User: The target is PTS Man IIA from Lactobacillus, with this sequence: MSNIKLIVVGHGKFASGLQSSLELFVGKKEEHNFIDFTKEMSEIDLQEKISAQVGKEETVIFTDMLGGTPYKEAAKIAYDNENVGVVSGCNLSSLLETTYKEYTSKEALMQDLVNITKETAQVFDKNDLNDESDENDFSDGI

The starting minibinder is: QEVIRFDVLAFIRDLEAELERLRRDGTLTYKSALEAAERLIEAIVARAPPDNPDAVLISDSTLSDIIFYFFQRAKSAERRERQ

Predicted structure:
């Protein structure tokens, strides 16, 4: 484990909801942090919560939406902190796959988060599943 | 919901490696993926120390979802390589 800290930030209970899902697969991980941007919070409240999780270690802030308040506040923090990077489009697949991998830098982690996200966002295509027609694999996966 | 306790991260790591091998050998099907997964789970459970701090409680349905997810990832990689 490369000690890169991951901070998930999203609107409402996005982050805590993803935490609940991810922990079903991998349990609790010290490198993972989850921050909800709730309706009671100001932008300053959010920035303070994120900043409290930022130390000296390499850190990636992974937000739900491109350009939303979590993203903008994360970007401000990254501007002032060389050890912080930001990625948008947080999703369960990219969290799952990166948890078991090791990364030498935040840049490597950020690129893999993006790559996994792009590779696993797909429109259903029955022909992709039927190439190996020994079983109806899709119906067993429901 | 039935549950099992074991090192799920070790399983995922071993599963990805085994599915990659099956893909390279041209023998990757959902059936061969399930058979591989079962062997890997048995091996991990058999070698686990008592009170393993890395063990996670996981349901049968969540475990099935992991297996299908990584199978689909491997099939997607196979399709990309043909292009």
């Amino acid at each position: 484990m490369s000690n890169i800290k991951l901070i998930v930030v999203g609107h409402g209970k996005f982050a805590s909801g993803l935490q609940s899902s991810l922990e079903l697969f991998v349990g609790k991980k010290e490198e993972h942090n989850f921050i909800d941007f709730t309706k009671e919070m100001s932008e300053i409240d959010l920035q303070e919560k994120i900043s409290a999780q930022v130390g000296k270690e390499e850190t990636v802030i992974f937000t739900d939406m491109l350009g939303g308040t979590p993203y903008k506040e994360a970007a401000k923090i990254a501007y002032d902190n060389e050890n912080v990077g930001v990625v948008s489009g947080c999703n369960l697949s990219s969290l799952l796959e990166t948890t078991y991998k090791e990364y030498t830098s935040k840049e490597a982690l950020m690129q893999d988060l993006v790559n996994i996200t792009k590779e696993t966002a797909q429109v259903f295509d029955k022909n992709d599943l039927n190439d190996e027609s020994d079983e109806n694999d899709f119906s067993d996966g429901i | 919901q039935e549950v099992i306790r074991f090192d799920v991260l070790a399983f995922i790591r071993d599963l990805e490696a085994e599915l990659e091998r099956l893909r390279r050998d041209g023998t990757l099907t959902y059936k061969s993926a399930l058979e591989a997964a079962e062997r890997l789970i048995e091996a991990i459970v058999a070698r686990a120390p008592p009170d393993n701090p890395d063990a996670v409680l996981i349901s049968d349905s969540t475990l099935s979802d992991i297996i299908f997810y990584f199978f689909q990832r491997a099939k997607s990689a196979e399709r990309r390589e043909r292009q």

All structures and binding effects discussed here are computed predictions rather than experimental measurements.

What happens when the binder takes L9I and L66's predecessor is replaced, giving I66L?

Model: The mutant is expected to be a stronger binder and becomes the parent. In the binder's third helix, Leu66 keeps isoleucine's contact with target Phe25 and also reaches Leu96. In the first helix, Ile9 holds on to target Val26 and Tyr100 but lets go of Lys29 and Thr99. Binder Thr62 also picks up target Leu24. Fuller hydrophobic packing may explain the gain, though neither mutation is tested alone.

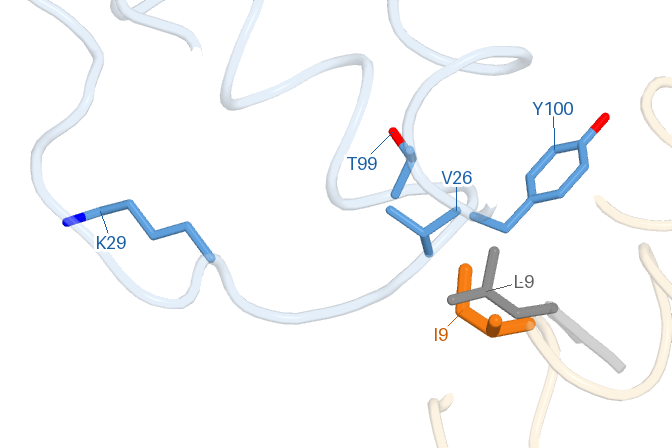
L9I beside target Val26, Lys29, Thr99 and Tyr100, with the old side chain gray, the new one orange and target residues blue. The close-ups each come from a single predicted structure, whose polar contacts are dashed; the discussion ignores those that don't recur across predictions.

User: What about I12A with Y69D?

Model: The predicted effect is strongly negative, and the parent stays. Binder Ile12 normally rests against target Tyr100, while Tyr69, in the third helix, lies across Ser93, Leu96, Glu97 and Thr120 and hydrogen-bonds to Ser93 and Glu97. The mutant has no reliably modelled placement. Both mutations remove packing surface, and aspartate would probably be repelled by target Glu97.

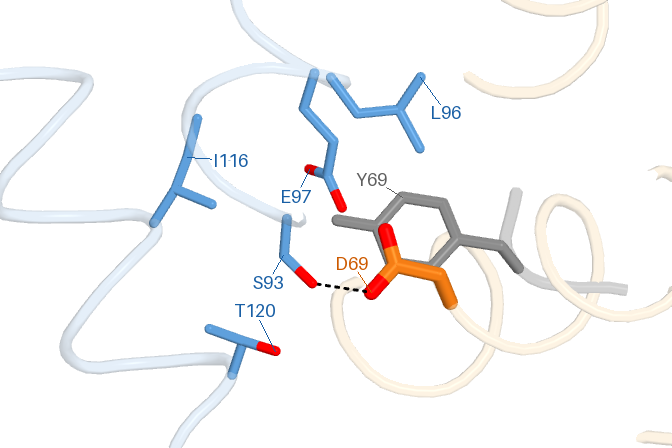
Y69D with target Ser93, Leu96, Glu97, Ile116 and Thr120.

User: How do V8I and K75V fare together?

Model: They score below the parent and are dropped. Binder Val8 only grazes target Phe25, and isoleucine adds a faint touch on Val26. Position 75 has no lasting contact with the target either way, so the contacts do not explain the loss.

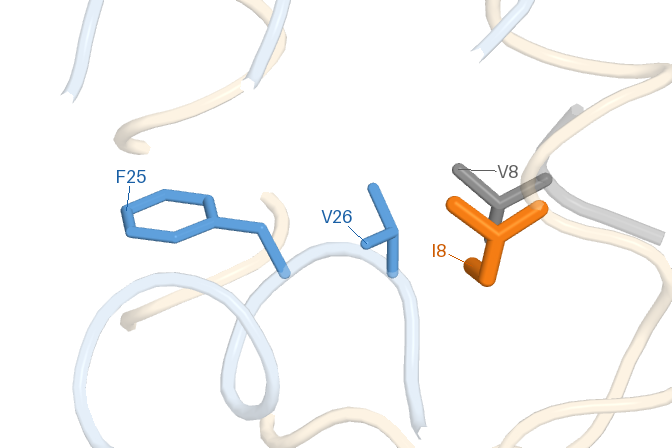
V8I near target Phe25 and Val26.

User: And Y69W with F70Y?

Model: This mutant is expected to be a much weaker binder, so it is set aside. In the parent, Phe70 sits beside Tyr69 and presses on target Glu97 and Tyr100. With both rings changed, no dependable binding arrangement emerges. Tryptophan's bulk or the added hydroxyl at 70 may not fit, which suggests that being aromatic is not enough here.

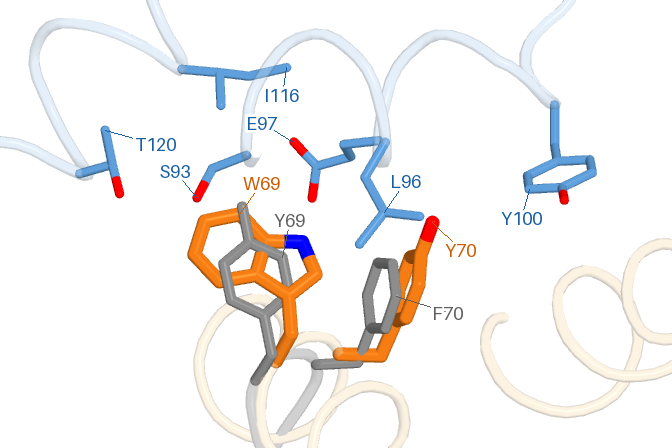
Y69W and F70Y with target Ser93, Leu96, Glu97 and Tyr100.

User: What do Y30L and F71Y do?

Model: The predicted effect is neutral, and the parent is retained. In the binder's second helix, Tyr30 has a backbone hydrogen bond with target Asp134, whereas Leu30 just brushes Glu132. Position 71 trades packing on target Asp137 for a hydrogen bond to Glu132 through its new hydroxyl. Contacts along this acidic end of the target seem to be interchangeable.

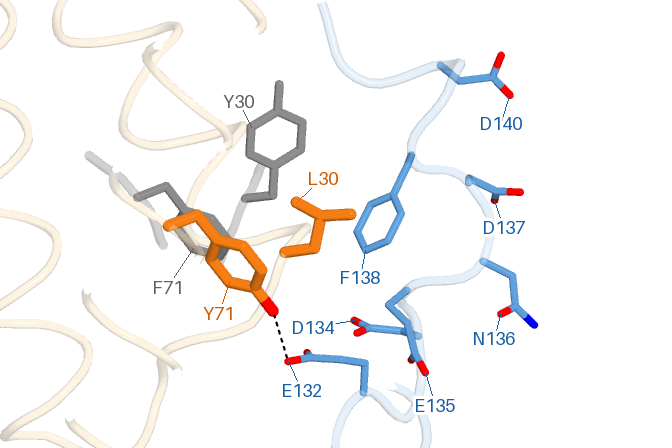
Y30L and F71Y near target Glu132, Asp134 and Asp137.

User: What comes of I58F and T62Y?

Model: The mutant scores level with the parent and is not adopted. Binder Tyr62 covers target Leu24 and Phe25, as threonine does, while Phe58, in the second strand, loses isoleucine's light touch on them. The binder shifts, bringing its Asp65 onto target Phe25 and making contacts at Leu129 and Asp128, but its Val56 leaves Val26 and Gly27. These changes may cancel out.

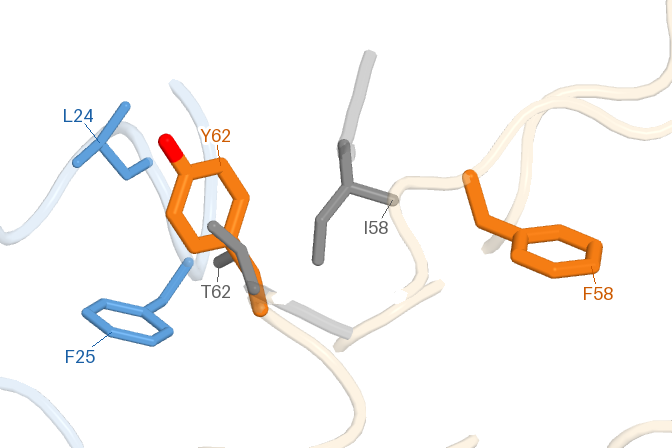
T62Y and I58F beside target Leu24 and Phe25.

User: How about E16V with S76Q?

Model: The predicted effect is positive, making this the new parent. Binder Glu16, in the first helix, hydrogen-bonds to target Tyr100 but sits near the like-charged Glu97. Valine gives up both the bond and the repulsion while still packing on Tyr100. In the third helix, Ser76 has no steady partner, but the longer Gln76 hydrogen-bonds to target Gln122 and the backbone of Glu119. The binder also repositions, and either mutation could be responsible.

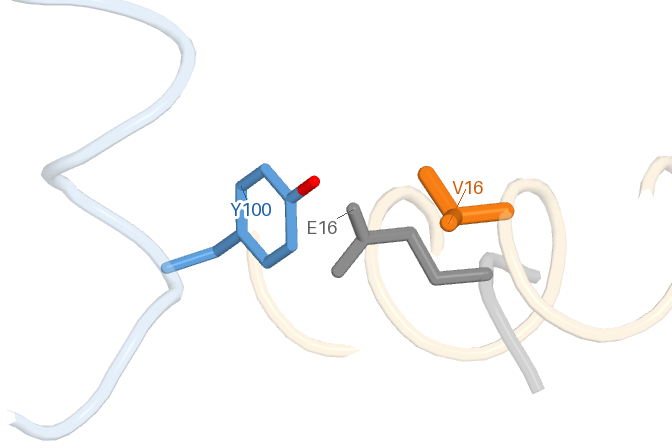
E16V beside target Tyr100.

User: What if V16E restores the glutamate, alongside D25A?

Model: Predicted binding is essentially unchanged, so the parent keeps Val16 and Asp25. Glu16 regains its hydrogen bond to target Tyr100 and its unfavorable closeness to Glu97, while binder position 25 stays out of the interface. This hints that Gln76 matters more than Val16 in the previous gain, although D25A clouds the comparison.

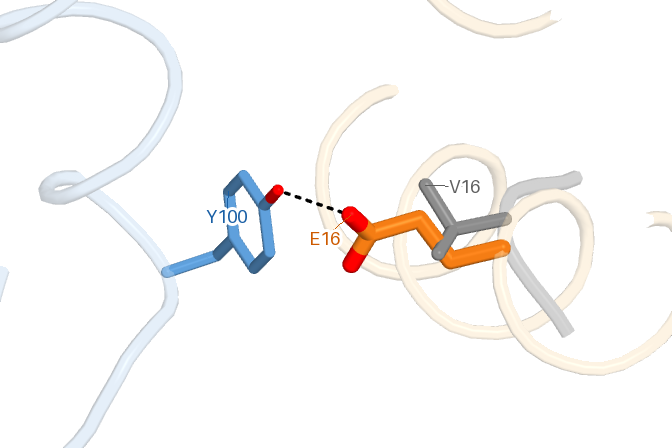
V16E beside target Tyr100.

User: What is the effect of I12V and R79E?

Model: A weaker binder is expected, and neither mutation is kept. The smaller Val12 still meets target Tyr100, but binder Arg79 forms a salt bridge with target Asp128 that glutamate cannot. The binder moves, its Phe70 leaving target Leu96 and its Arg73 no longer packing on Glu97. Reversing a charge beside an acidic patch is a plausible cause, as is trimming residue 12.

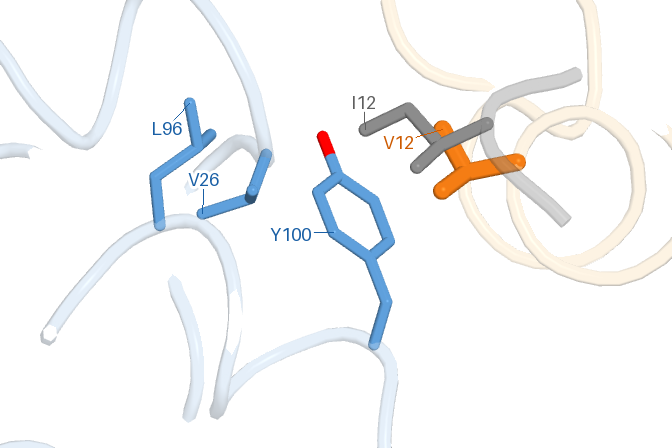
I12V with target Val26, Leu96 and Tyr100.

User: And L66F with Y69V?

Model: This pair scores far below the parent and is discarded. Binder Leu66 normally bridges target Phe25 and Leu96, next to where Tyr69 bonds to Ser93 and Glu97. The mutant's position on the target is too uncertain to read contacts from. Valine lacks tyrosine's reach and hydroxyl, and phenylalanine may crowd the space that leucine fills.

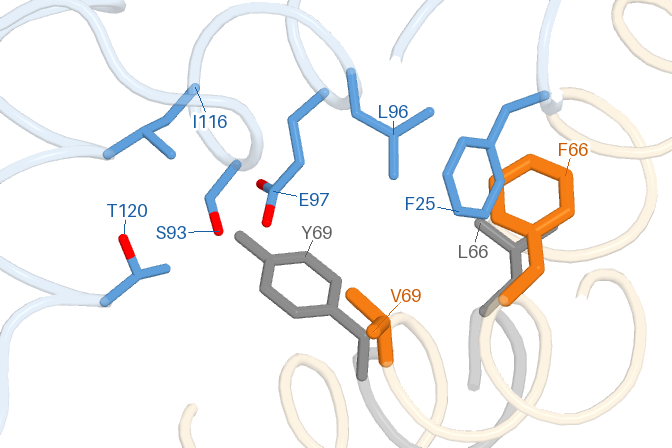
Y69V and L66F with target Phe25, Ser93, Leu96 and Glu97.

User: What happens with L66I and F70Q?

Model: The predicted effect is large and negative, so the parent stands. Binder Ile66 keeps target Phe25 but loses Leu96. Gln70 hydrogen-bonds to target Tyr100 in place of phenylalanine's packing across Leu96, Glu97 and Tyr100. The binder shifts, and its Thr62 comes off target Leu24. A hydrogen bond appears to be poor compensation for so much nonpolar contact.

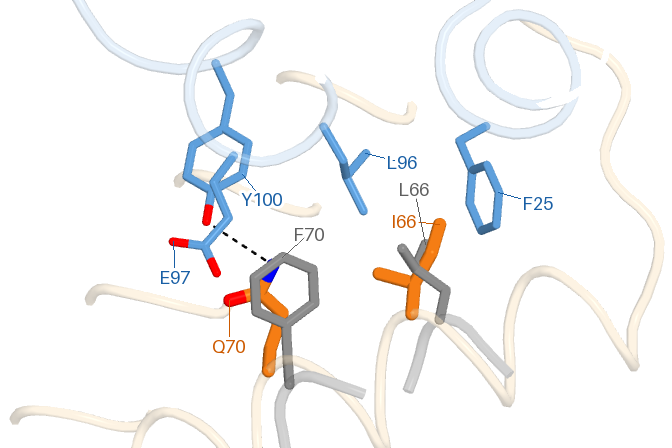
F70Q and L66I with target Phe25, Leu96, Glu97 and Tyr100.

User: How does Y30F with Y69S compare?

Model: It is expected to bind much more weakly and is not carried forward. Binder residue 30 merely swaps a glancing contact with target Glu132 for one with Glu135. Ser69, however, loses all of tyrosine's packing and hydrogen bonds, and the binder moves. Position 69 is the likelier cause, since serine's hydroxyl lacks the ring that carries it out to target Ser93 and Glu97.

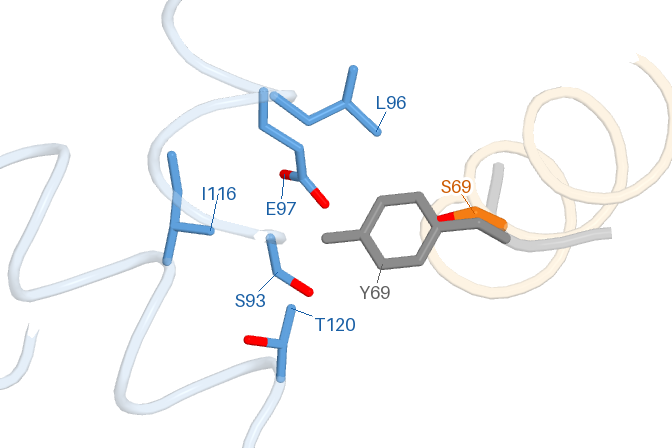
Y69S with target Ser93, Leu96, Glu97 and Thr120.

User: What about T62M and Q72L?

Model: The mutant scores above the parent and replaces it. Both positions lie in the binder's third helix. Met62 meets the same target residues as threonine, Leu24 and Phe25, but its flexible, nonpolar chain may fit them more closely. Leu72 only skims target Asp128 and Leu129, where glutamine skims Leu129. Binder Tyr30 also gains target Gly141, and Asp65 gains Phe25. The credit cannot be divided between the mutations.

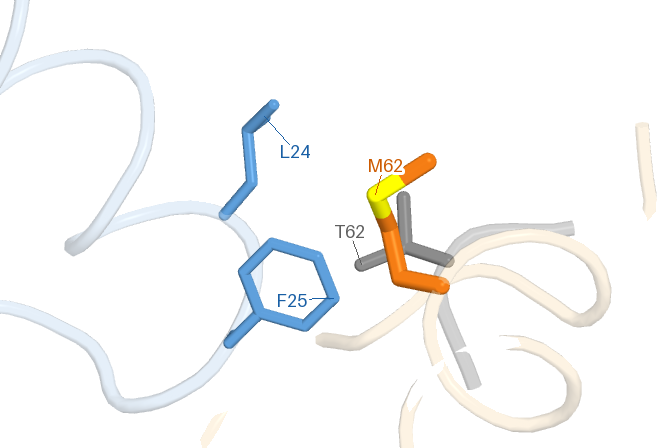
T62M beside target Leu24 and Phe25.

User: What does I58F do when paired with R79K?

Model: A much weaker binder is predicted, and the parent remains. Binder Lys79 preserves the salt bridge with target Asp128 but loses arginine's hydrogen bond to that residue's backbone. Phe58 now leans on target Phe25, while binder Val56 again loses Val26 and Gly27. Since I58F also appears in a neutral mutant, suspicion falls on Lys79, but the parent differs and Phe58 might suit it less well.

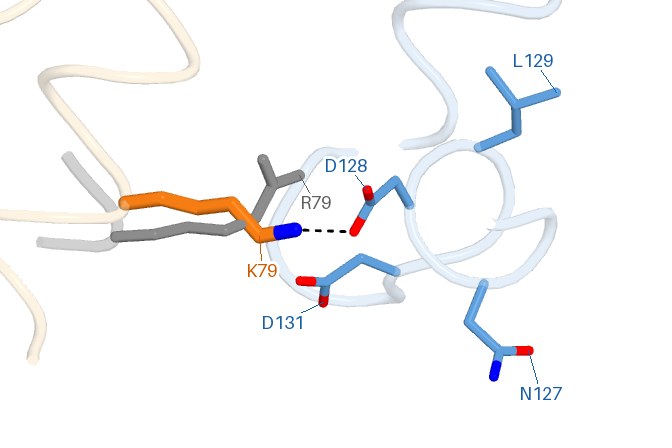
R79K with target Asn127, Asp128, Leu129 and Asp131.

User: And R5Y with K31R?

Model: There is no appreciable predicted effect, so neither is taken up. Binder position 5, in the first strand, makes no steady target contact as either residue. Arg31, in the second helix, comes just within reach of target Asp140, apparently too loosely to matter.

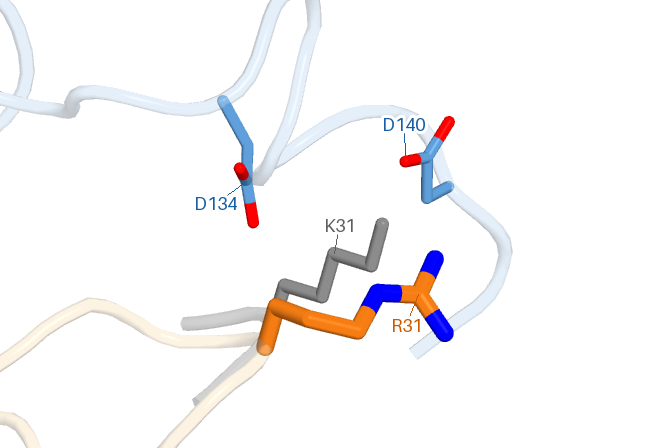
K31R near target Asp134 and Asp140.

User: How do V8I and Y69H fare?

Model: They score below the parent, which is kept. Binder Ile8 now packs against target Val26. His69 retains the contact with target Leu96 and the hydrogen bond to Glu97, but no longer covers Ser93, Glu97 or Thr120. A smaller polar ring may do part of tyrosine's job, which would fit a milder loss than with the other replacements. V8I could also contribute, as both mutants carrying it fall behind.

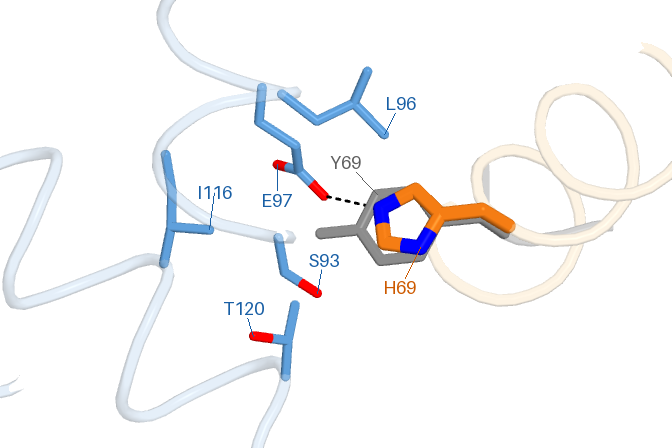
Y69H with target Ser93, Leu96, Glu97 and Thr120.

User: What about I12T with F70I?

Model: The predicted effect is negative, and the parent is unchanged. Binder Thr12 still touches target Tyr100, but Ile70 hardly reaches it and loses Leu96 and Glu97. Binder Leu66 also slips off target Phe25. Isoleucine is hydrophobic yet probably lacks the broad face needed to span this site, and the more polar residue 12 may add to the loss.

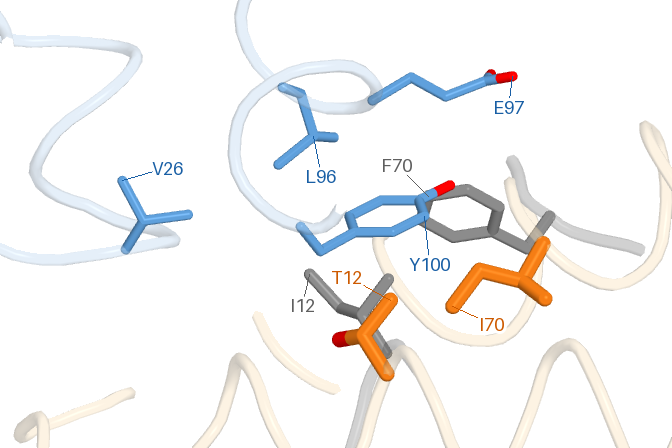
F70I and I12T with target Val26, Leu96, Glu97 and Tyr100.

User: Which design is best overall?

Model: It is the one carrying L9I, E16V, T62M, I66L, Q72L and S76Q. It is expected to be a much stronger binder than the starting design, and its interface is confidently modelled.

Its sequence is: QEVIRFDVIAFIRDLVAELERLRRDGTLTYKSALEAAERLIEAIVARAPPDNPDAVLISDSMLSDLIFYFFLRAKQAERRERQ

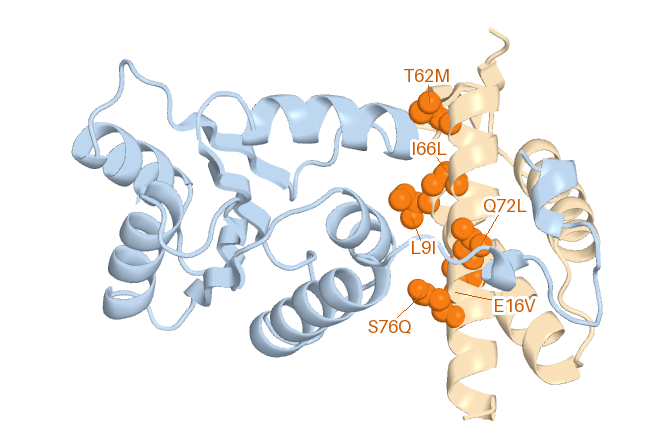
The final complex, with the target pale blue, the binder pale orange and side chains that differ from the start as orange spheres.

User: What does this target want from a binder?

Model: The predictions favor a closely fitted hydrophobic core on the binder's third helix. Tyr69 combines a ring over target Leu96 with a hydrogen bond to Glu97, and Phe70 spans Leu96, Glu97 and Tyr100. Leu66 links target Phe25 to Leu96, while Met62 covers Leu24 and Phe25. From the first helix, the aliphatic Ile9, Ile12 and Val16 gather around target Tyr100, though glutamate seems tolerated at 16.

Beyond that core, they favor long basic or polar side chains facing the target's acidic surface. Binder Arg73 pairs with Glu97 and Glu119, Gln76 bonds to Gln122 and the Glu119 backbone, and Arg79 engages both the side chain and backbone of Asp128.

They argue against replacing binder Tyr69, Phe70 or Arg79, even with similar residues, and against shrinking Ile12. Every mutant doing so is predicted to be weaker, although each carries a second mutation, so the individual effects remain inferences.